Interviewer: The target is the molybdopterin synthase catalytic subunit from Planctomycetota.

Target sequence: MTKVGPGRISLESAVRRVGDNGSGGIAVFLGVVRDNDRGRRVSAIEYHAYPEMARAVLDRIEKDLRKRFPLGGVVLEHRTGRLKIGEASVIVAVSAPHRAEAFEACREGIERIKAELPVWKKEFGPGGVLWKEEQDLRRAKRRTVGASR

Starting minibinder sequence: MKYTAEEIEELAKTSKKKIIIPLDDVADILKKKIKDVIDLESSGQVVKLSDKNKRAFVFNLKDGGKYIVIKDFKKGEAEIIEVD

Modelled complex:
Amino acid sequence: MTKVGPGRISLESAVRRVGDNGSGGIAVFLGVVRDNDRGRRVSAIEYHAYPEMARAVLDRIEKDLRKRFPLGGVVLEHRTGRLKIGEASVIVAVSAPHRAEAFEACREGIERIKAELPVWKKEFGPGGVLWKEEQDLRRAKRRTVGASR
Amino acid sequence: MKYTAEEIEELAKTSKKKIIIPLDDVADILKKKIKDVIDLESSGQVVKLSDKNKRAFVFNLKDGGKYIVIKDFKKGEAEIIEVD
């Protein structure tokens, strides 16, 4: 189940939606807006996307995760619009029979979102406005290529 | 078709079918201009460019054409290039 839009992310709803009786492990990544980034203060973040394309990318990520891991439920959501400190911008929730597959699929889900999702952000702070890509790709030279595909 | 960074940078220099808009406006422009003509299944190539402040994204169109969106995070602008 995938979503891109301005609606709030519900942790409880996502956990309920991925649960199934054959899955003993649920893993969740929740990305939240922090009050700083690399030493710079942040007061708010505004997320931009083309929602239909971003959702299609999430659908592909889910399909690929299900091919690679024995998953029960999958929830991939990214919020758009203006968020204040502490609000959730992204959730990856998965269930699997055992914890190892749940953790690996969840980690891979967020890494794929960071690499592929066409979302960009406007950070607000005391120094003004800064535009950023959502992704770790700005730091790709610090990591091996095989680890981040 | 997959693009290299060099191909996209050359298109940005030479294309006569491009517009430059603020990043604030990109989502709305894409929604209005290309919503019904995008082939969502084949679209989605992300390309890192030689300028680390830039990222390109490729939309494939149902008619075989393409839009390439180059976001410039330092300037707060994007180039939208129509191909074919």

Designer: All structures and binding effects here are computed predictions, not laboratory measurements.

Interviewer: Could arginine in place of the binder's Lys35, with tryptophan in place of Phe59, boost binding?

Designer: No, binding is predicted to fall. Lys35, in a loop, only grazes target Tyr50, while arginine forms a salt bridge with target Glu52. On strand 3, tryptophan covers target Tyr50 and Met53 just as Phe59 does. These contacts don't explain the decline, and the starting design remains the parent.

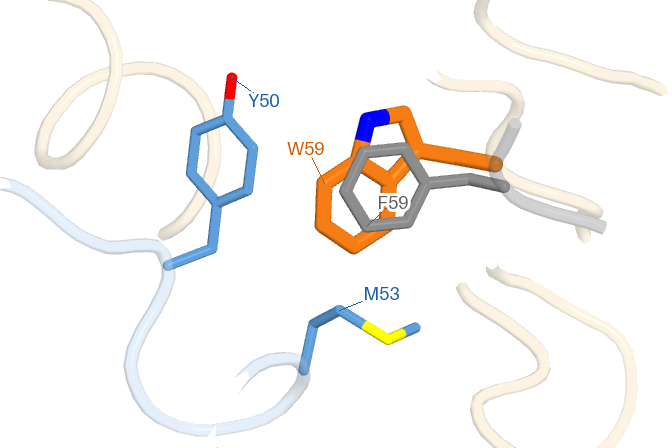
Tryptophan in place of Phe59 beside target Tyr50 and Met53, with the old side chain gray, the new one orange and target residues blue. Throughout, dashed lines are the polar contacts of just the one model drawn; the text follows the consensus of the predictions, so the two can differ.

Interviewer: What is expected from phenylalanine in place of Leu23 and leucine in place of Ala27?

Designer: Binding is expected to be much impaired. Both sit on helix 2. Position 23 still meets target Trp131, and Leu27 reaches beyond target Trp120 to Ala49 and Tyr50. But binder Asp24 loses its packing against Trp131, and Val26 against Trp120. The added bulk may push the helix out of position.

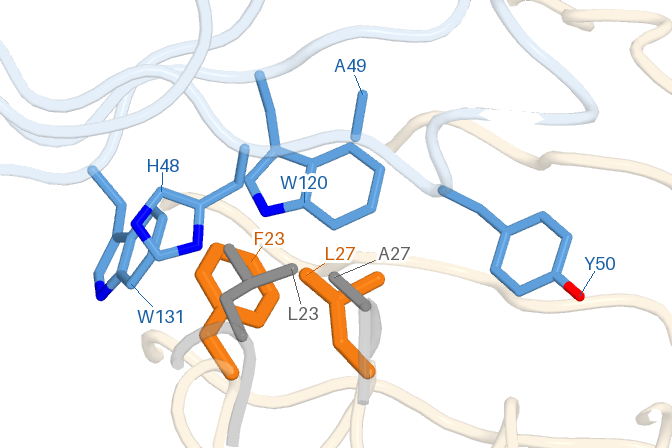
Phenylalanine in place of Leu23 and leucine in place of Ala27, near target Tyr50, Trp120 and Trp131.

Interviewer: Is isoleucine in place of Leu23, with arginine in place of Ala27, likely to strengthen binding?

Designer: No, it is predicted to weaken it greatly. The parent's residues rest against target Trp131 and Trp120, whereas this variant has no reliable docked position. A long, charged arginine may fit that aromatic surface poorly, but either swap could be responsible.

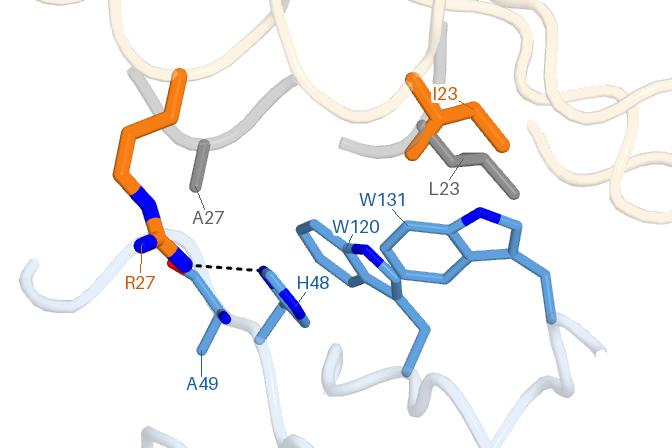
Isoleucine in place of Leu23 and arginine in place of Ala27, near target Trp120 and Trp131.

Interviewer: Does alanine in place of Leu40, with phenylalanine in place of Arg55, enhance affinity?

Designer: No, predicted affinity is diminished. In its loop, alanine keeps the backbone hydrogen bond to target Arg60 but gives up leucine's packing against target Met53 and Ala56. Binder Ser43 also loses its bond to Arg60. On strand 3, phenylalanine retains target Glu133 but not Leu137. Lost nonpolar contact is a plausible cause.

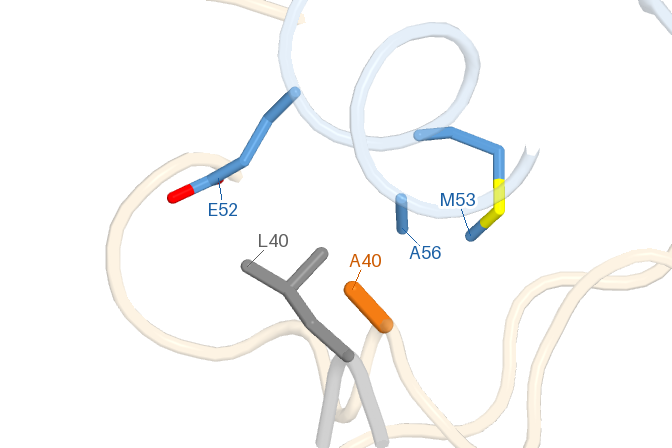
Alanine in place of Leu40, beside target Glu52, Met53 and Ala56.

Interviewer: Compared with the parent, does isoleucine in place of Val46, with glutamate in place of Arg55, improve binding?

Designer: No, modelled binding is on a par. On strand 2, isoleucine meets target Glu116 as valine does. Glu55 loses arginine's packing against target Glu133 and Leu137 and puts a negative charge near Glu133. That looks unfavorable, so the contacts don't account for the tie. The parent stays.

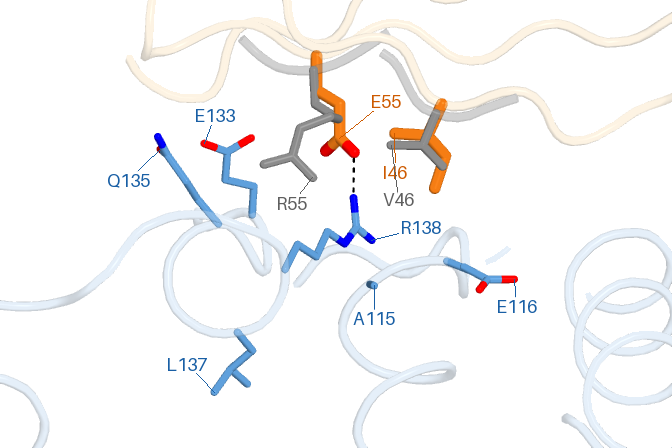
Isoleucine in place of Val46 and glutamate in place of Arg55, near target Glu116, Glu133 and Leu137.

Interviewer: Before I order methionine in place of Lys48, does it hurt binding?

Designer: No, it's predicted to be essentially neutral. Either side chain on this strand 2 position just brushes target Leu137, so the charge seems to matter little. The swap isn't kept.

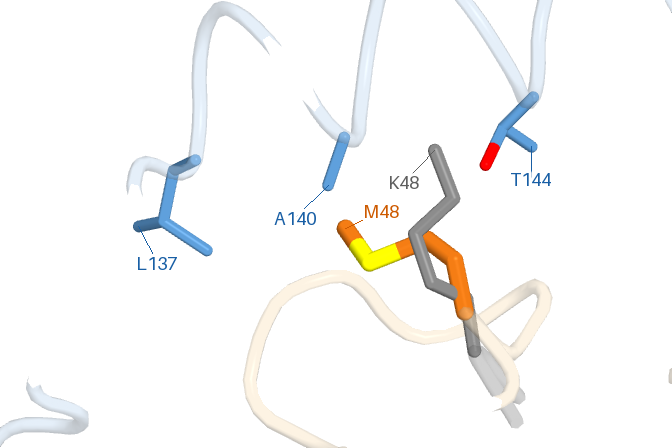
Methionine in place of Lys48, near target Leu137.

Interviewer: Could asparagine in place of Lys48, with methionine in place of Lys71, boost binding?

Designer: Yes, it is expected to. Asn48 remains peripheral, skimming target Leu137 and Arg138. On strand 4, Met71 lies against target Trp120 as lysine does, but without a charge, which may suit the indole ring better. Binder Phe57 also shifts from target Met53 to Trp120, and binder Val46 gains target Pro118. The credit can't be divided, and both swaps enter the new parent.

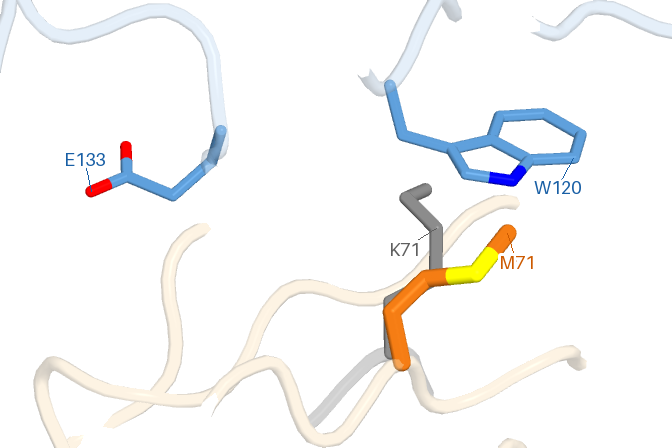
Methionine in place of Lys71, beside target Trp120 and Glu133.

Interviewer: What is expected from asparagine in place of Asp24?

Designer: Binding is predicted to improve. On helix 2, Asp24 makes a salt bridge with target Lys122 but also sits near the negative charge of target Glu46. Asparagine hydrogen-bonds to Lys122 and still packs against target Trp131. Relieving the repulsion apparently outweighs losing the salt bridge. This variant becomes the parent.

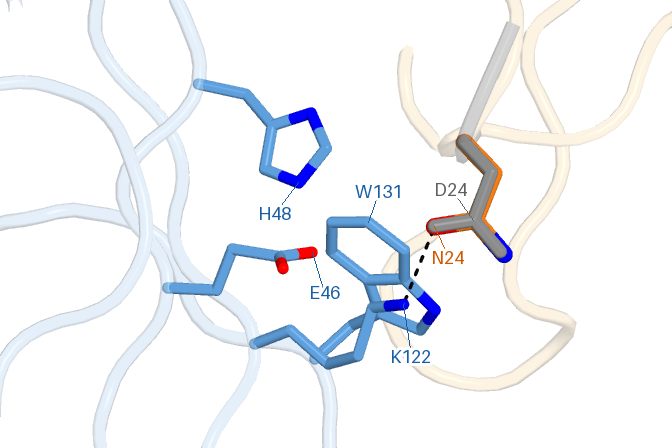
Asparagine in place of Asp24, among target Glu46, His48, Lys122 and Trp131.

Interviewer: Is phenylalanine in place of Leu40, with leucine in place of Phe73, likely to strengthen binding?

Designer: No, it is expected to weaken it sharply. Phe40 adds target Tyr50 and Ala56 to leucine's contacts, but binder Phe59 loses Tyr50. In another loop, Leu73 keeps target Trp131, Lys132 and Glu133 but no longer reaches Trp120. Crowding at one site or lost aromatic contact at the other could be the cause.

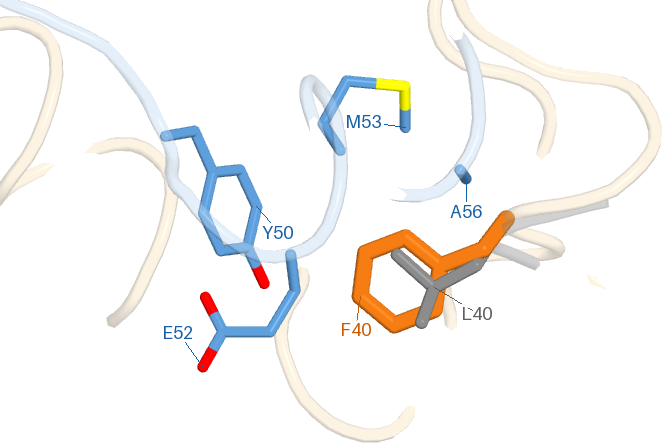
Phenylalanine in place of Leu40, near target Tyr50, Glu52, Met53 and Ala56.

Interviewer: Does proline in place of the binder's Ser50, with asparagine in place of Met71, enhance affinity?

Designer: No, computed affinity is greatly diminished. Loop position 50 has no lasting target contact either way, though proline could strain the backbone. The short, polar Asn71 hardly reaches target Trp120, which methionine covers, and binder Ile38 loses target Tyr50. Uncovering Trp120 may well contribute.

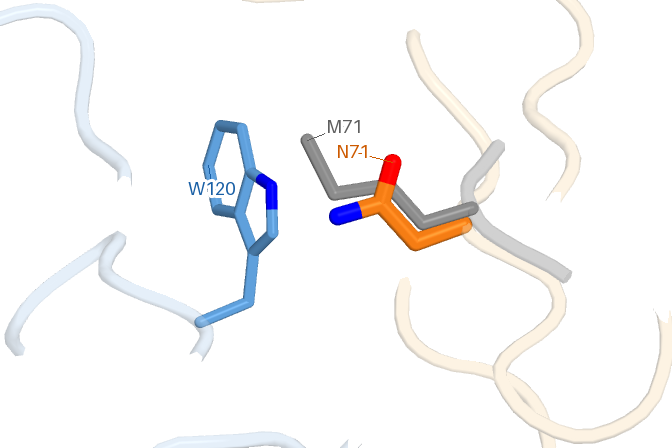
Asparagine in place of Met71, beside target Trp120.

Interviewer: Compared with the parent, does lysine in place of Asp28 improve binding?

Designer: No, modelled binding declines steeply. Neither residue holds a contact with the target from this spot on helix 2. Yet binder Leu40 and Glu41 lose their backbone hydrogen bonds to target Arg60, and binder Ser43 leaves target Met53. The effect seems indirect, and the contacts don't show how it arises.

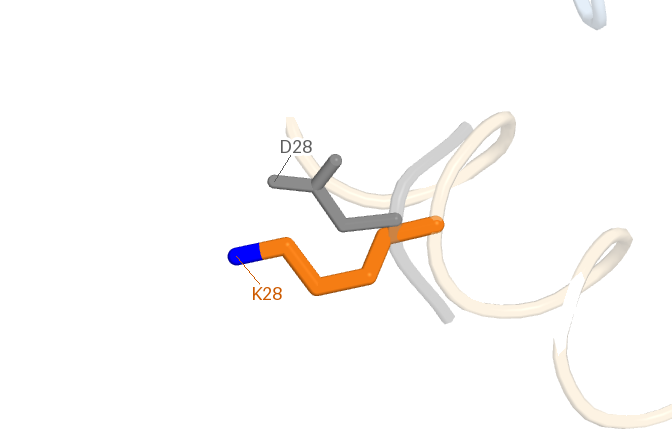
Lysine in place of Asp28, with no target residue close enough to be drawn.

Interviewer: Does lysine in place of Asp28 hurt binding when paired with glutamine in place of Phe57?

Designer: No, the pair is actually predicted to help. Lys28 still has no stable target contact. On strand 3, Phe57 packs against target Pro118, Val119 and Trp120. Glutamine keeps Pro118 and Trp120 and adds a hydrogen bond to the Pro118 backbone. Since Lys28 alone fares badly, the gain points to glutamine, perhaps because it satisfies that backbone group as phenylalanine cannot. Both swaps pass into the new parent.

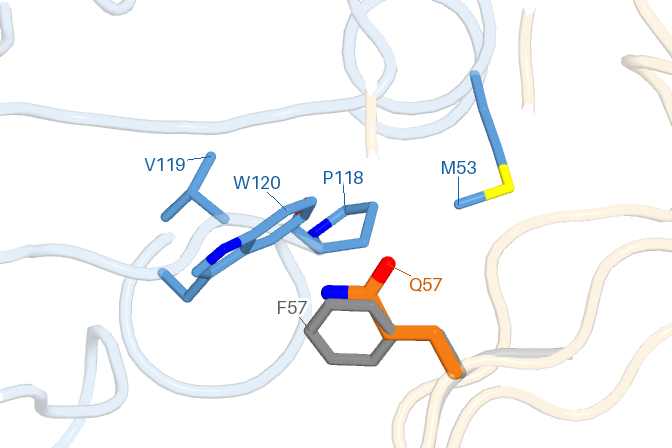
Glutamine in place of Phe57, near target Pro118, Val119 and Trp120.

Interviewer: Could serine in place of Leu23 boost binding?

Designer: No, it is predicted to reduce binding severely. Leucine lies against target Trp131, and with serine the binder has no dependable placement. A small hydroxyl side chain probably can't replace that hydrophobic anchor.

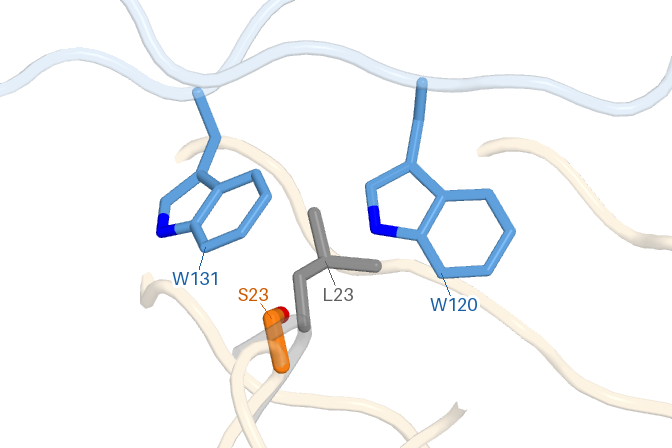
Serine in place of Leu23, near target Trp120 and Trp131.

Interviewer: What is expected from methionine in place of Leu23 and phenylalanine in place of Ala27?

Designer: Binding is expected to be far poorer. Met23 keeps target Trp131, and Phe27 presses on target Ala49, Tyr50 and Trp120, where alanine makes only slight contact. However, binder Val26 loses Trp120, Ile34 loses Tyr50, and Ile38 loses target Met53. As with Leu27, a larger residue may gain contacts at its neighbors' expense.

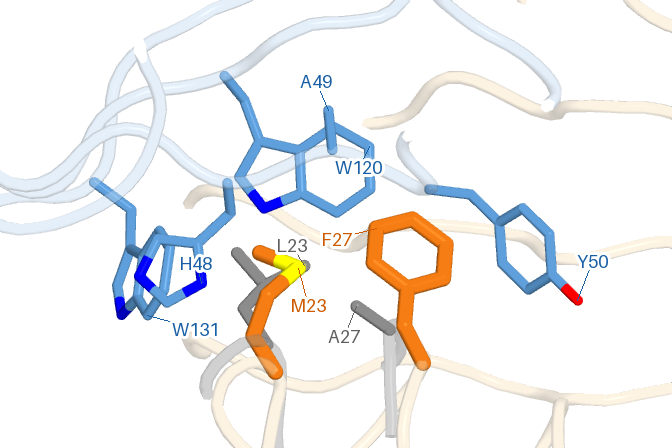
Methionine in place of Leu23 and phenylalanine in place of Ala27, near target Ala49, Tyr50, Trp120 and Trp131.

Interviewer: Is isoleucine in place of Leu23, with leucine in place of Phe59, likely to strengthen binding?

Designer: No, it is predicted to weaken it considerably. Ile23 touches target Trp120 as well as Trp131, but Leu59 keeps only target Met53 and loses Tyr50. Binder Gln57 also loses its hydrogen bond to target Pro118. Either swap might disturb the fit.

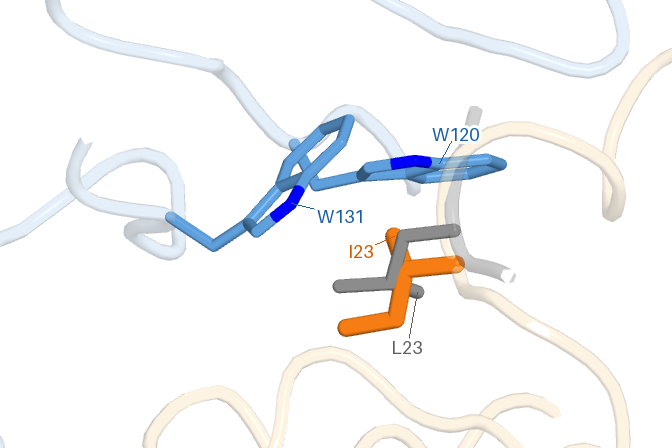
Isoleucine in place of Leu23, beside target Trp120 and Trp131.

Interviewer: Does phenylalanine in place of Leu23, with glutamine in place of Arg55, enhance affinity?

Designer: No, predicted affinity is much diminished. Phe23 adds target Trp120 to Trp131, and Gln55 trades packing against target Glu133 for a hydrogen bond to target Gln135. Again binder Gln57 loses its bond to Pro118, which may cost more than the new contacts provide.

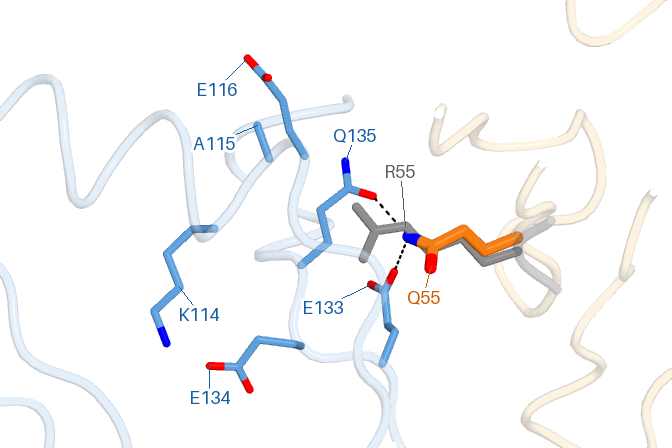
Glutamine in place of Arg55, near target Glu133 and Gln135.

Interviewer: Compared with the parent, does phenylalanine in place of Leu40 alone improve binding?

Designer: No, modelled binding declines substantially. The ring keeps leucine's contacts with target Glu52 and Met53 and the backbone bond to Arg60, and adds Tyr50. But binder Ile38 loses Met53. Both Phe40 variants cost a neighbor a contact, suggesting the ring is too bulky here.

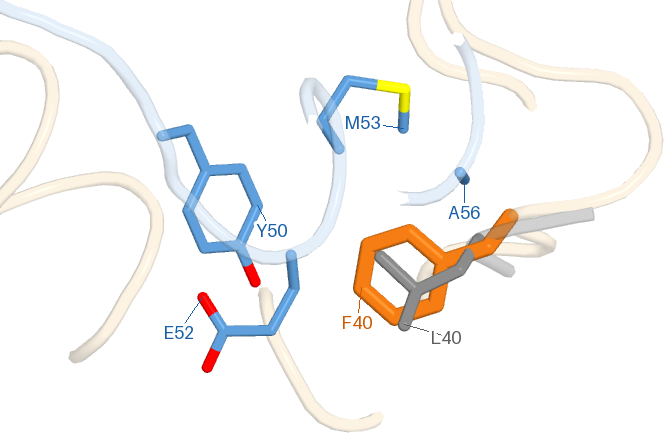
Phenylalanine in place of Leu40, beside target Tyr50, Glu52, Met53 and Ala56.

Interviewer: Which design comes out best overall?

Designer: The parent carrying Asn24, Lys28, Asn48, Gln57 and Met71. It is predicted to bind far better than the start, with a confidently modelled interface.

Final sequence: MKYTAEEIEELAKTSKKKIIIPLNDVAKILKKKIKDVIDLESSGQVVNLSDKNKRAQVFNLKDGGKYIVIMDFKKGEAEIIEVD

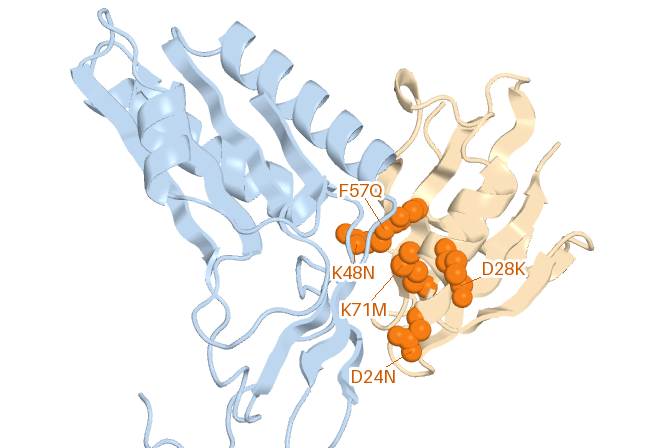
The final complex, with the target pale blue, the binder pale orange and side chains that differ from the start as orange spheres.

Interviewer: What does this target want from a binder?

Designer: The predictions favor close-fitting, mostly nonpolar cover for its aromatic residues. Target Trp131 takes binder Leu23 and Phe73, while target Trp120 takes Val26, Met71 and Phe73. Target Tyr50 and Met53 are covered by a group including binder Leu30, Ile34, Ile38, Leu40 and Phe59, and the loop around Leu40 offers its backbone to target Arg60.

They also favor neutral amides in two places: Asn24, which bonds to target Lys122 without repelling Glu46, and Gln57, which bonds to the target's Pro118 backbone. Binder positions 48 and 55 look more tolerant.

They argue against serine at binder position 23, phenylalanine at 40, and lysine at 28 without Gln57. Other replacements for Leu23, larger residues at 27, and smaller ones at 40, 59, 71 and 73 also fare poorly, though only in paired swaps. Extra contacts for one side chain tend not to pay when its neighbors lose theirs.